# Swap by swap through a minibinder against a Roadblock/LC7 protein

The target is a Roadblock/LC7 domain-containing protein from Candidatus Altarchaeota.

Target sequence: MPESKKESLLRVLKELASIGDIEGSAIVTRDGLLIASDLSADIDAETLAAMSATMVGAAETAVSELKRGTVERVIAEGEQTKLITTGAGPNAVLVSMVNKSANLGLILVEMKRTAHMIEKEME

Starting binder: DEVEEQEELEREAVRKLPPPIQEAFESGTLAGLKIIIRWILANYPNLSPSIRAFLRTMLAQVEALEANADPTDPLVQRQIRNYFNALRVIIRKQ

Predicted complex (target, then binder):
């Protein structure tokens, strides 16, 4: 039985969560609209989407002005968690909230793999 | 779909605002963004400290774009759209 696009994206987020240390994740448009989320109920997914997109957009503008390539990911490191974004094709971004103690190397590899799956699903 | 549904809810929230604020949203301009940001800061005294700080930072960034940016740059245009979308979300969640 074929999955809907929404169901496939949710499965992809659940698979990402299974590696542990990811507290939640979301797929957002680069204009800041929520496509799908796997987040605890106390997190406002639509607000996270809008704010993550502003962060990515500002970073993209800054890096472009420096003429040093394009933005692959943005990491905001807080006291208890990291907010990590990675591009998922020309129109979407994958956003994850990650435990402070997480193995960042593994997380970044898995997010890149997940972003490629998202890009393929949205084609 | 969910994106279209979210967009409609945000348009509904904007329709309830004073006409000058609606006009600022419709303008799509940096000047419009400044009007909206200042209005939110003045009219929502119970904003969380983090949302208030976010808005003050956005205002400073809008002023920098107004002074320095190439308005035909697609990245600048997307940044402007991102700011309008963020303001719609903030208003709807109040």

Every structure here, and every gain, loss or lack of change in binding, is computed rather than measured.

## Step 1: Q6→V/D73→R

In helix 1, binder Q6 rests against target L33 and E46 and hydrogen-bonds to the L34 backbone. Binder D73, in a loop, lies near the like-charged target E65. With both swapped, predicted binding is much weaker. No reliable pose emerges, so contacts cannot show which swap is responsible.

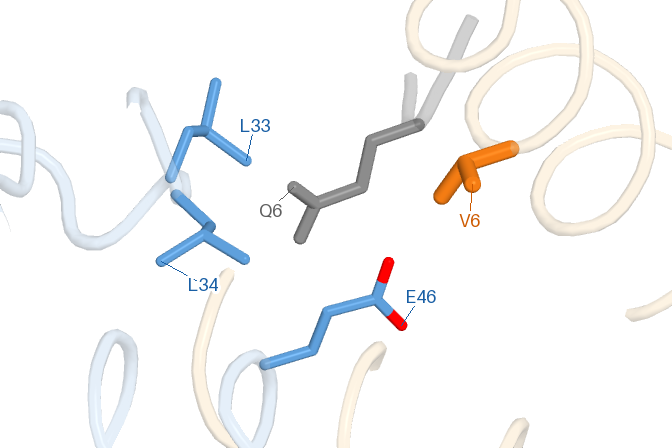
Q6→V laid onto the earlier pose, with the old side chain gray, the new one orange, and target L33, L34 and E46 blue. Each close-up shows one of several predicted models, with close polar atoms joined by dashes; the description keeps to bonds found in a majority of the models.

## Step 2: F54→Y/K93→R

Binder F54, in helix 4, touches target M51 and T54, while binder K93, in helix 5, forms salt bridges with target D44 and E46. The pair is predicted to weaken binding. Both swaps are chemically conservative, yet the binder's placement becomes uncertain and the cause stays open.

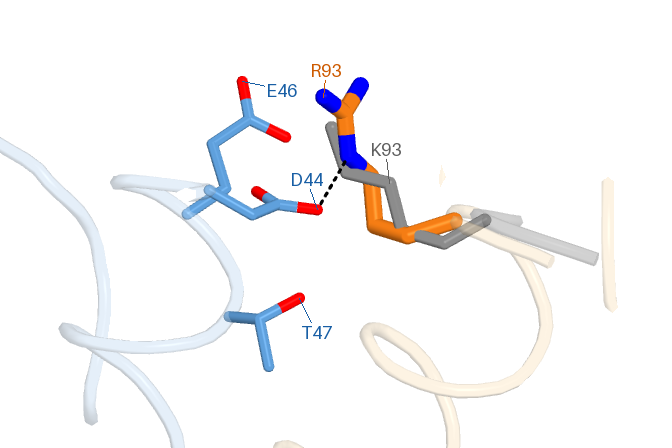
K93→R beside target D44, E46 and T47.

## Step 3: F54→H/L75→M

Histidine replaces the binder ring lying on target M51 and T54. Methionine replaces binder L75, which grazes target E60, T61 and S64 from helix 5. The variant is expected to be a weaker binder. A smaller, more polar ring may suit the target methionine less well, though there is no dependable pose to check.

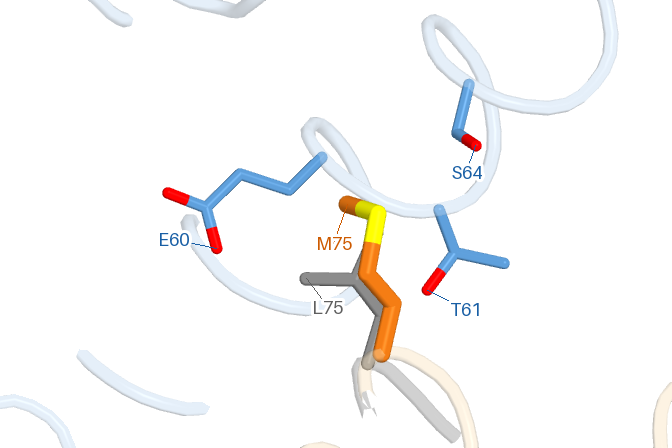
L75→M near target E60, T61 and S64.

## Step 4: V3→A/N82→Q

Binder V3, in helix 1, sits against target L33. Binder N82, in helix 5, hydrogen-bonds to the target backbone at R30 and A53 and touches D31, A53 and T54. Predicted binding is essentially unchanged. Alanine still reaches target L33 and glutamine keeps the backbone bonds, which probably explains the tolerance. Neither swap is kept.

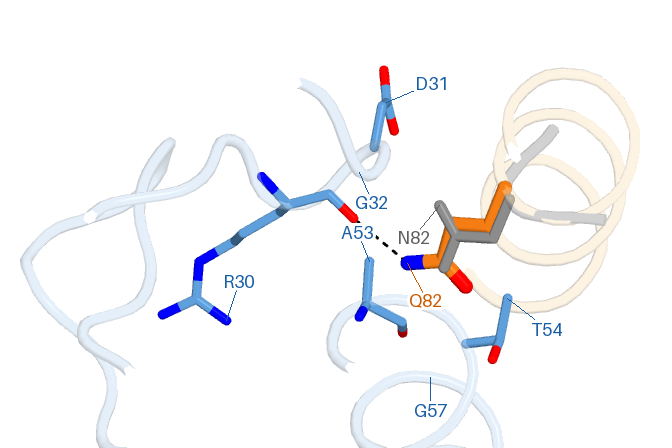
N82→Q among target R30, D31, A53 and T54.

## Step 5: Q6→S/N82→Q

The same glutamine swap now accompanies a shortening of binder Q6, the partner of target L33, L34 and E46. The combination is computed to be neutral and is set aside. Serine loses the bond to the target L34 backbone, while binder I90 gains contact with target M51. That bond appears dispensable, or at least replaceable.

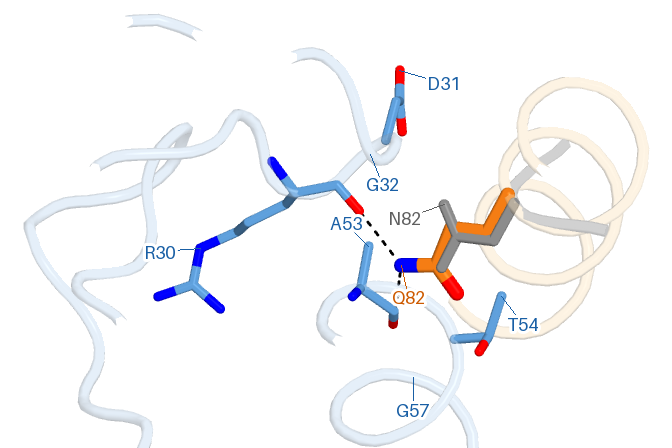
N82→Q with target R30, D31, G32 and A53.

## Step 6: I51→V/R78→K

Binder I51, in helix 4, only brushes target M51. Binder R78, in helix 5, lies against the like-charged target R30 and forms a salt bridge with D31. These swaps are computed to be strongly unfavorable, and no trustworthy pose results. Lysine may lack the reach and flat charged group needed here, but the valine could also contribute.

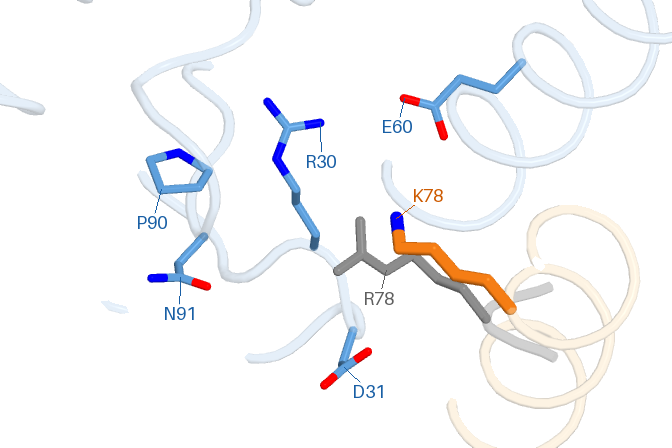
R78→K near target R30, D31 and E60.

## Step 7: E2→R/Q61→E/N82→Q

Binder E2, in helix 1, pairs with target K6, and binder Q61, in helix 4, has no lasting target contact. Binder N82 bonds to the backbone of target R30 and A53. The triple variant is expected to be a much stronger binder, and it replaces the start as the parent sequence.

Binder R2 now touches target L34 and forms a salt bridge with E46. Binder Q82 retains the backbone bonds, and binder E61 stays off the interface. Binder Q79 and R81 gain packing against target G57 and D31, respectively. Helix 5 may be seated more closely, but no single swap can take the credit.

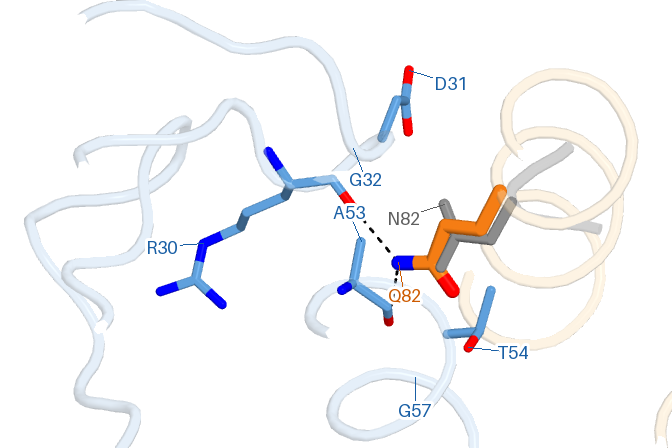
N82→Q with target R30, A53, T54 and G57.

## Step 8: E10→D/F54→Y

Binder E10, in helix 1, skims target L33, and binder F54 lies on target M51. Predicted binding is stronger, so both swaps enter the parent sequence. Aspartate remains peripheral, while tyrosine keeps the methionine contact and adds a hydrogen bond to target T54. Binder Q82 also reaches target T54, and binder V89 reaches target T47. A ring bearing a hydroxyl plausibly suits this partly polar patch, although its effect is not isolated.

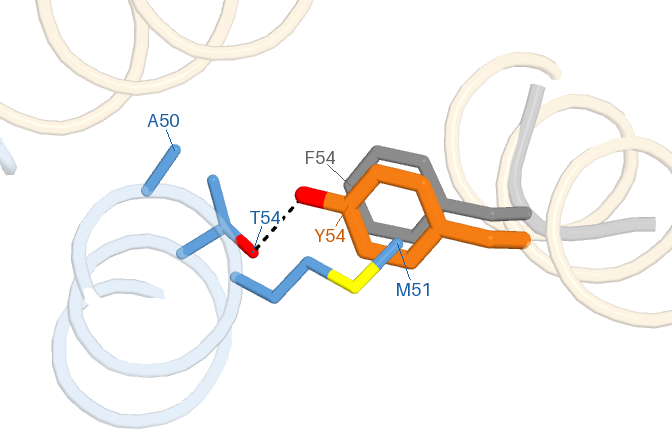
F54→Y beside target A50, M51 and T54.

## Step 9: L9→E/K93→R

Binder L9, in helix 1, makes no persistent target contact, whereas binder K93 bridges target D44 and E46. The swaps are predicted to weaken binding greatly. The new glutamate sits near target E46, and arginine pairs only with D44. Adding negative charge while losing a salt bridge is probably costly at this acidic patch.

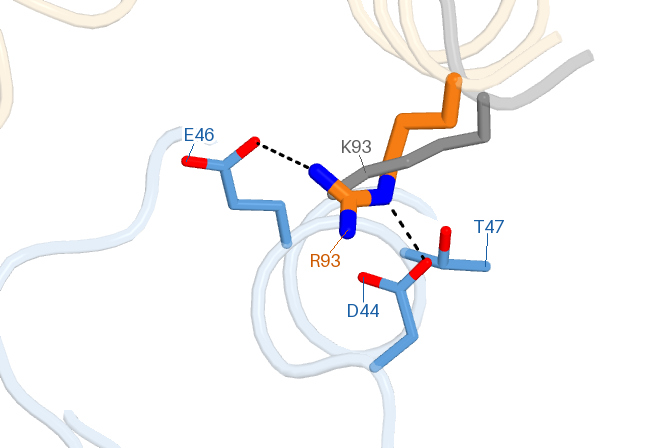
K93→R with target D44, E46 and T47.

## Step 10: R2→E/D10→M

Binder R2 touches target L34 and pairs with E46, and binder D10 hardly meets target L33. Predicted binding stays about level, leaving the parent sequence in place. Glutamate recovers the salt bridge to target K6. Methionine settles on target L33 as binder Q6 shifts its packing to target L34. Position 2 seems able to find a partner with either charge.

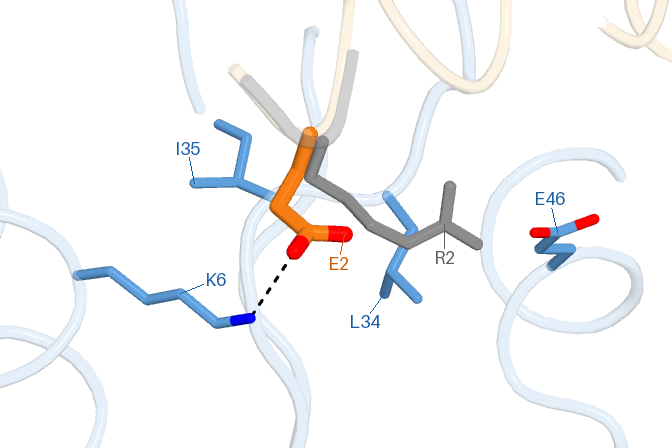
R2→E among target K6, L34, I35 and E46.

## Step 11: R2→E/Y54→F

Both swaps restore starting residues, replacing the arginine paired with target E46 and the tyrosine bonded to target T54. The computed effect is about neutral, and neither is retained. Glutamate again finds target K6, and phenylalanine lies against target M51 and T54. This suggests that the aromatic ring matters more than its hydroxyl.

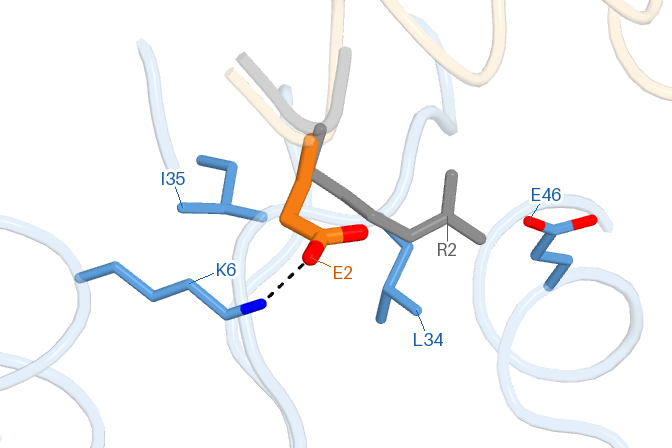
R2→E with target K6, L34 and E46.

## Step 12: R2→Y/Y54→T/K93→Y

Binder R2 and K93 both pair with target E46, the lysine also with D44, and binder Y54 covers target M51. This set is computed to be highly unfavorable. Binder Y2 touches target K6 and I35, binder Y93 touches target D44, and the new threonine scarcely reaches target M51. Lost charge pairing and lost aromatic packing are both plausible causes.

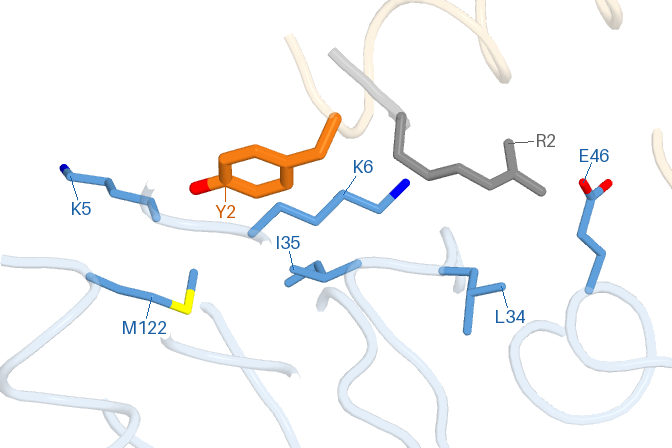
R2→Y near target K6, L34, I35 and E46.

## Step 13: D10→V/L75→I/R78→Q

Binder D10 grazes target L33, binder L75 rests on target E60, and binder R78 engages target R30 and D31. Predicted binding is far weaker. Valine makes no stable contact, isoleucine touches target E60 and T61, and glutamine largely lets go of the target loop. Binder Q82 also loses its bond to target A53, and binder R2 its salt bridge. Together with step 6, this points to a need for binder R78, though neither step changes it alone.

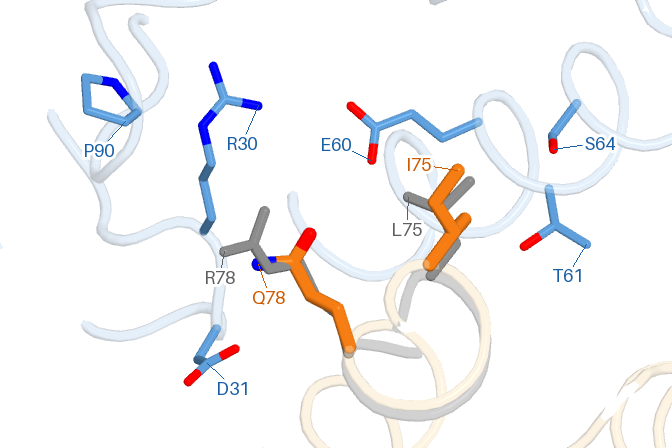
L75→I/R78→Q near target R30, D31, E60 and T61.

## Step 14: D10→N/R81→M

Binder D10 lies at the edge of target L33, and binder R81, in helix 5, forms a salt bridge with target D31. The variant is expected to bind about as well as the parent sequence and is not adopted. Asparagine stays marginal, and methionine only brushes target D31. The salt bridge from position 81 therefore looks expendable.

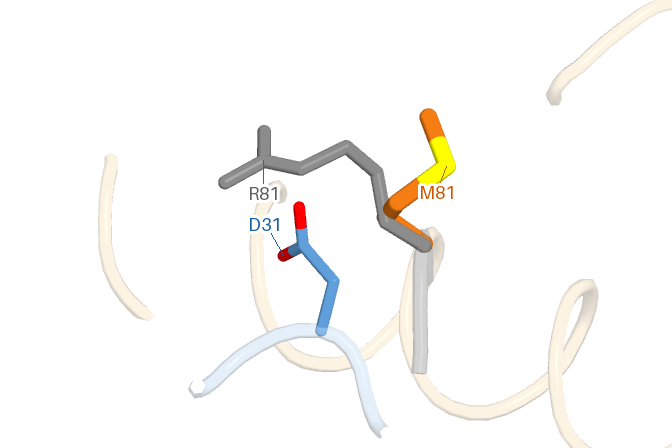
R81→M beside target D31.

## Step 15: D10→N/M58→A

The asparagine swap near target L33 returns, along with a trim of binder M58, a helix 4 residue without steady target contact. The pair is predicted to strengthen binding and joins the parent sequence. Neither new side chain gains a contact. Elsewhere, binder Q6 packs against target L34 and binder A86 against target A50, while binder R2 loses its salt bridge and V89 leaves target T47. A small repacking of the helices is possible, but the contacts do not clearly explain the gain.

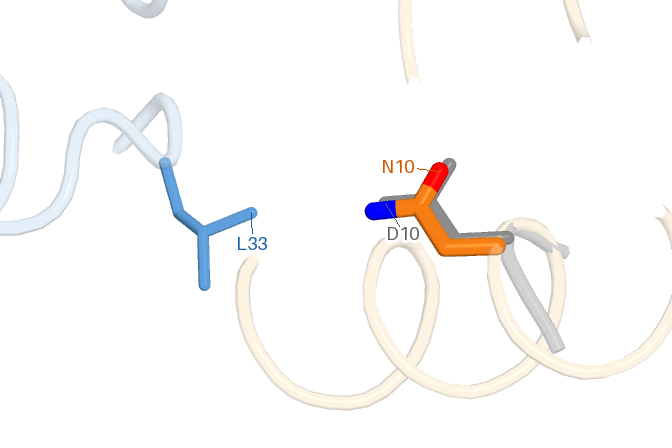
D10→N beside target L33.

## Step 16: R81→P/K93→R

Binder R81 pairs with target D31, and binder K93 with target D44 and E46. The result is expected to be a weaker binder. Proline has no stable target contact, arginine again misses target E46, and binder Q82 loses its bond to target A53 and some packing. Since methionine is tolerated at position 81, proline may act by distorting helix 5. The lysine's replacement may add to the cost.

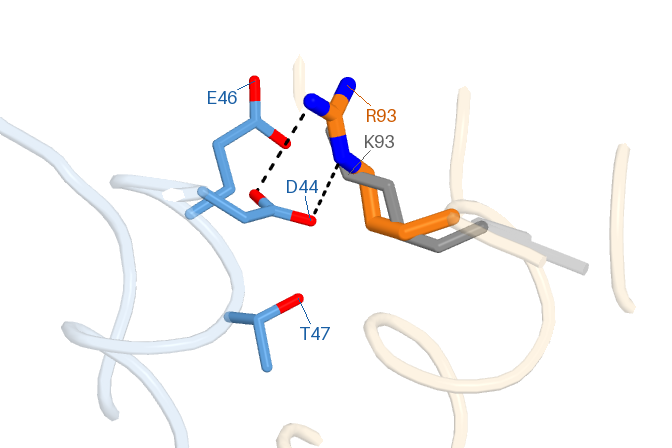
K93→R near target D44, E46 and T47.

## Step 17: Y54→Q/V76→L

Binder Y54 contacts target M51 and T54, while binder V76, in helix 5, has no regular target partner. The swaps are computed to be unfavorable. Glutamine makes only glancing contact with target M51, and leucine finds no partner. Binder Y83 and A86 lose their packing on target T54 and A50, respectively. The ring may help seat its helix 5 neighbors, though an effect of the leucine cannot be excluded.

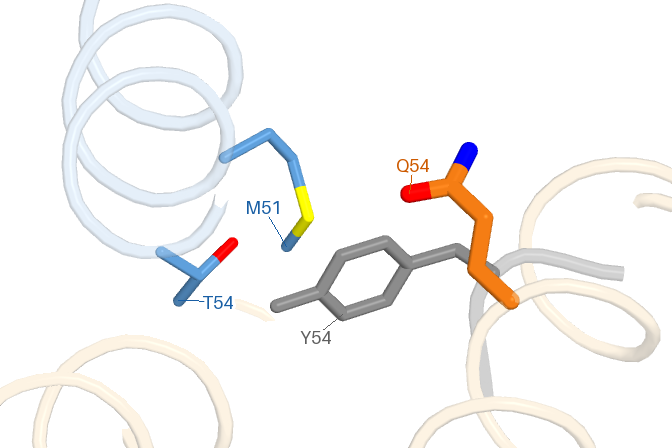
Y54→Q beside target M51 and T54.

## The resulting design: E2→R/E10→N/F54→Y/M58→A/Q61→E/N82→Q

The best design comes from step 15 and builds on steps 7 and 8. Its modelled interface is confident, and it is expected to be a much stronger binder than the start.

Final sequence: DRVEEQEELNREAVRKLPPPIQEAFESGTLAGLKIIIRWILANYPNLSPSIRAYLRTALAEVEALEANADPTDPLVQRQIRQYFNALRVIIRKQ

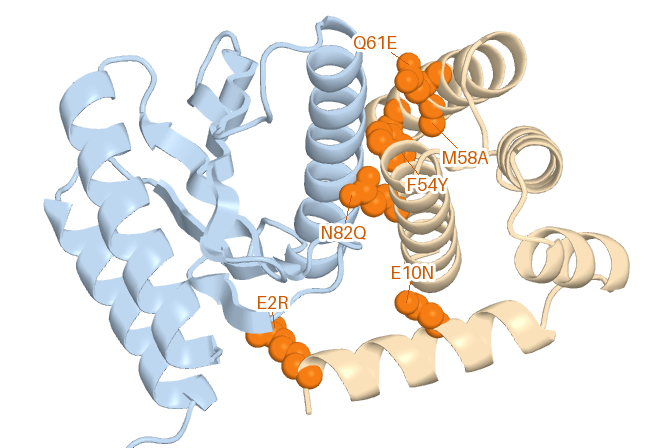
The final complex, with the target pale blue, the binder pale orange, and side chains that differ from the start as orange spheres.

## What this target wants from a binder

Because swaps always come in groups, preferences at single positions are inferences. The predictions favor an interface carried mainly by binder helix 5. They favor arginine at 78 beside the target R30–D31 loop, and an amide at 82 that bonds to the target backbone. Binder Q79 and N85 add hydrogen bonds, while Y83, A86 and V89 supply packing. At the target's acidic patch, binder R92 pairs with E46, and lysine at 93 reaches both D44 and E46.

In helix 4, the predictions favor phenylalanine or tyrosine at binder position 54, over target M51. Helix 1 covers target L33 and L34 and appears more forgiving, accepting either charge at 2 and several side chains at 10.

Predicted binding is weaker in every variant that replaces binder R78 or K93, even with the same charge, or that puts histidine, threonine or glutamine at 54. The predictions also argue against a proline at 81 in helix 5 and against a new acidic side chain near target E46.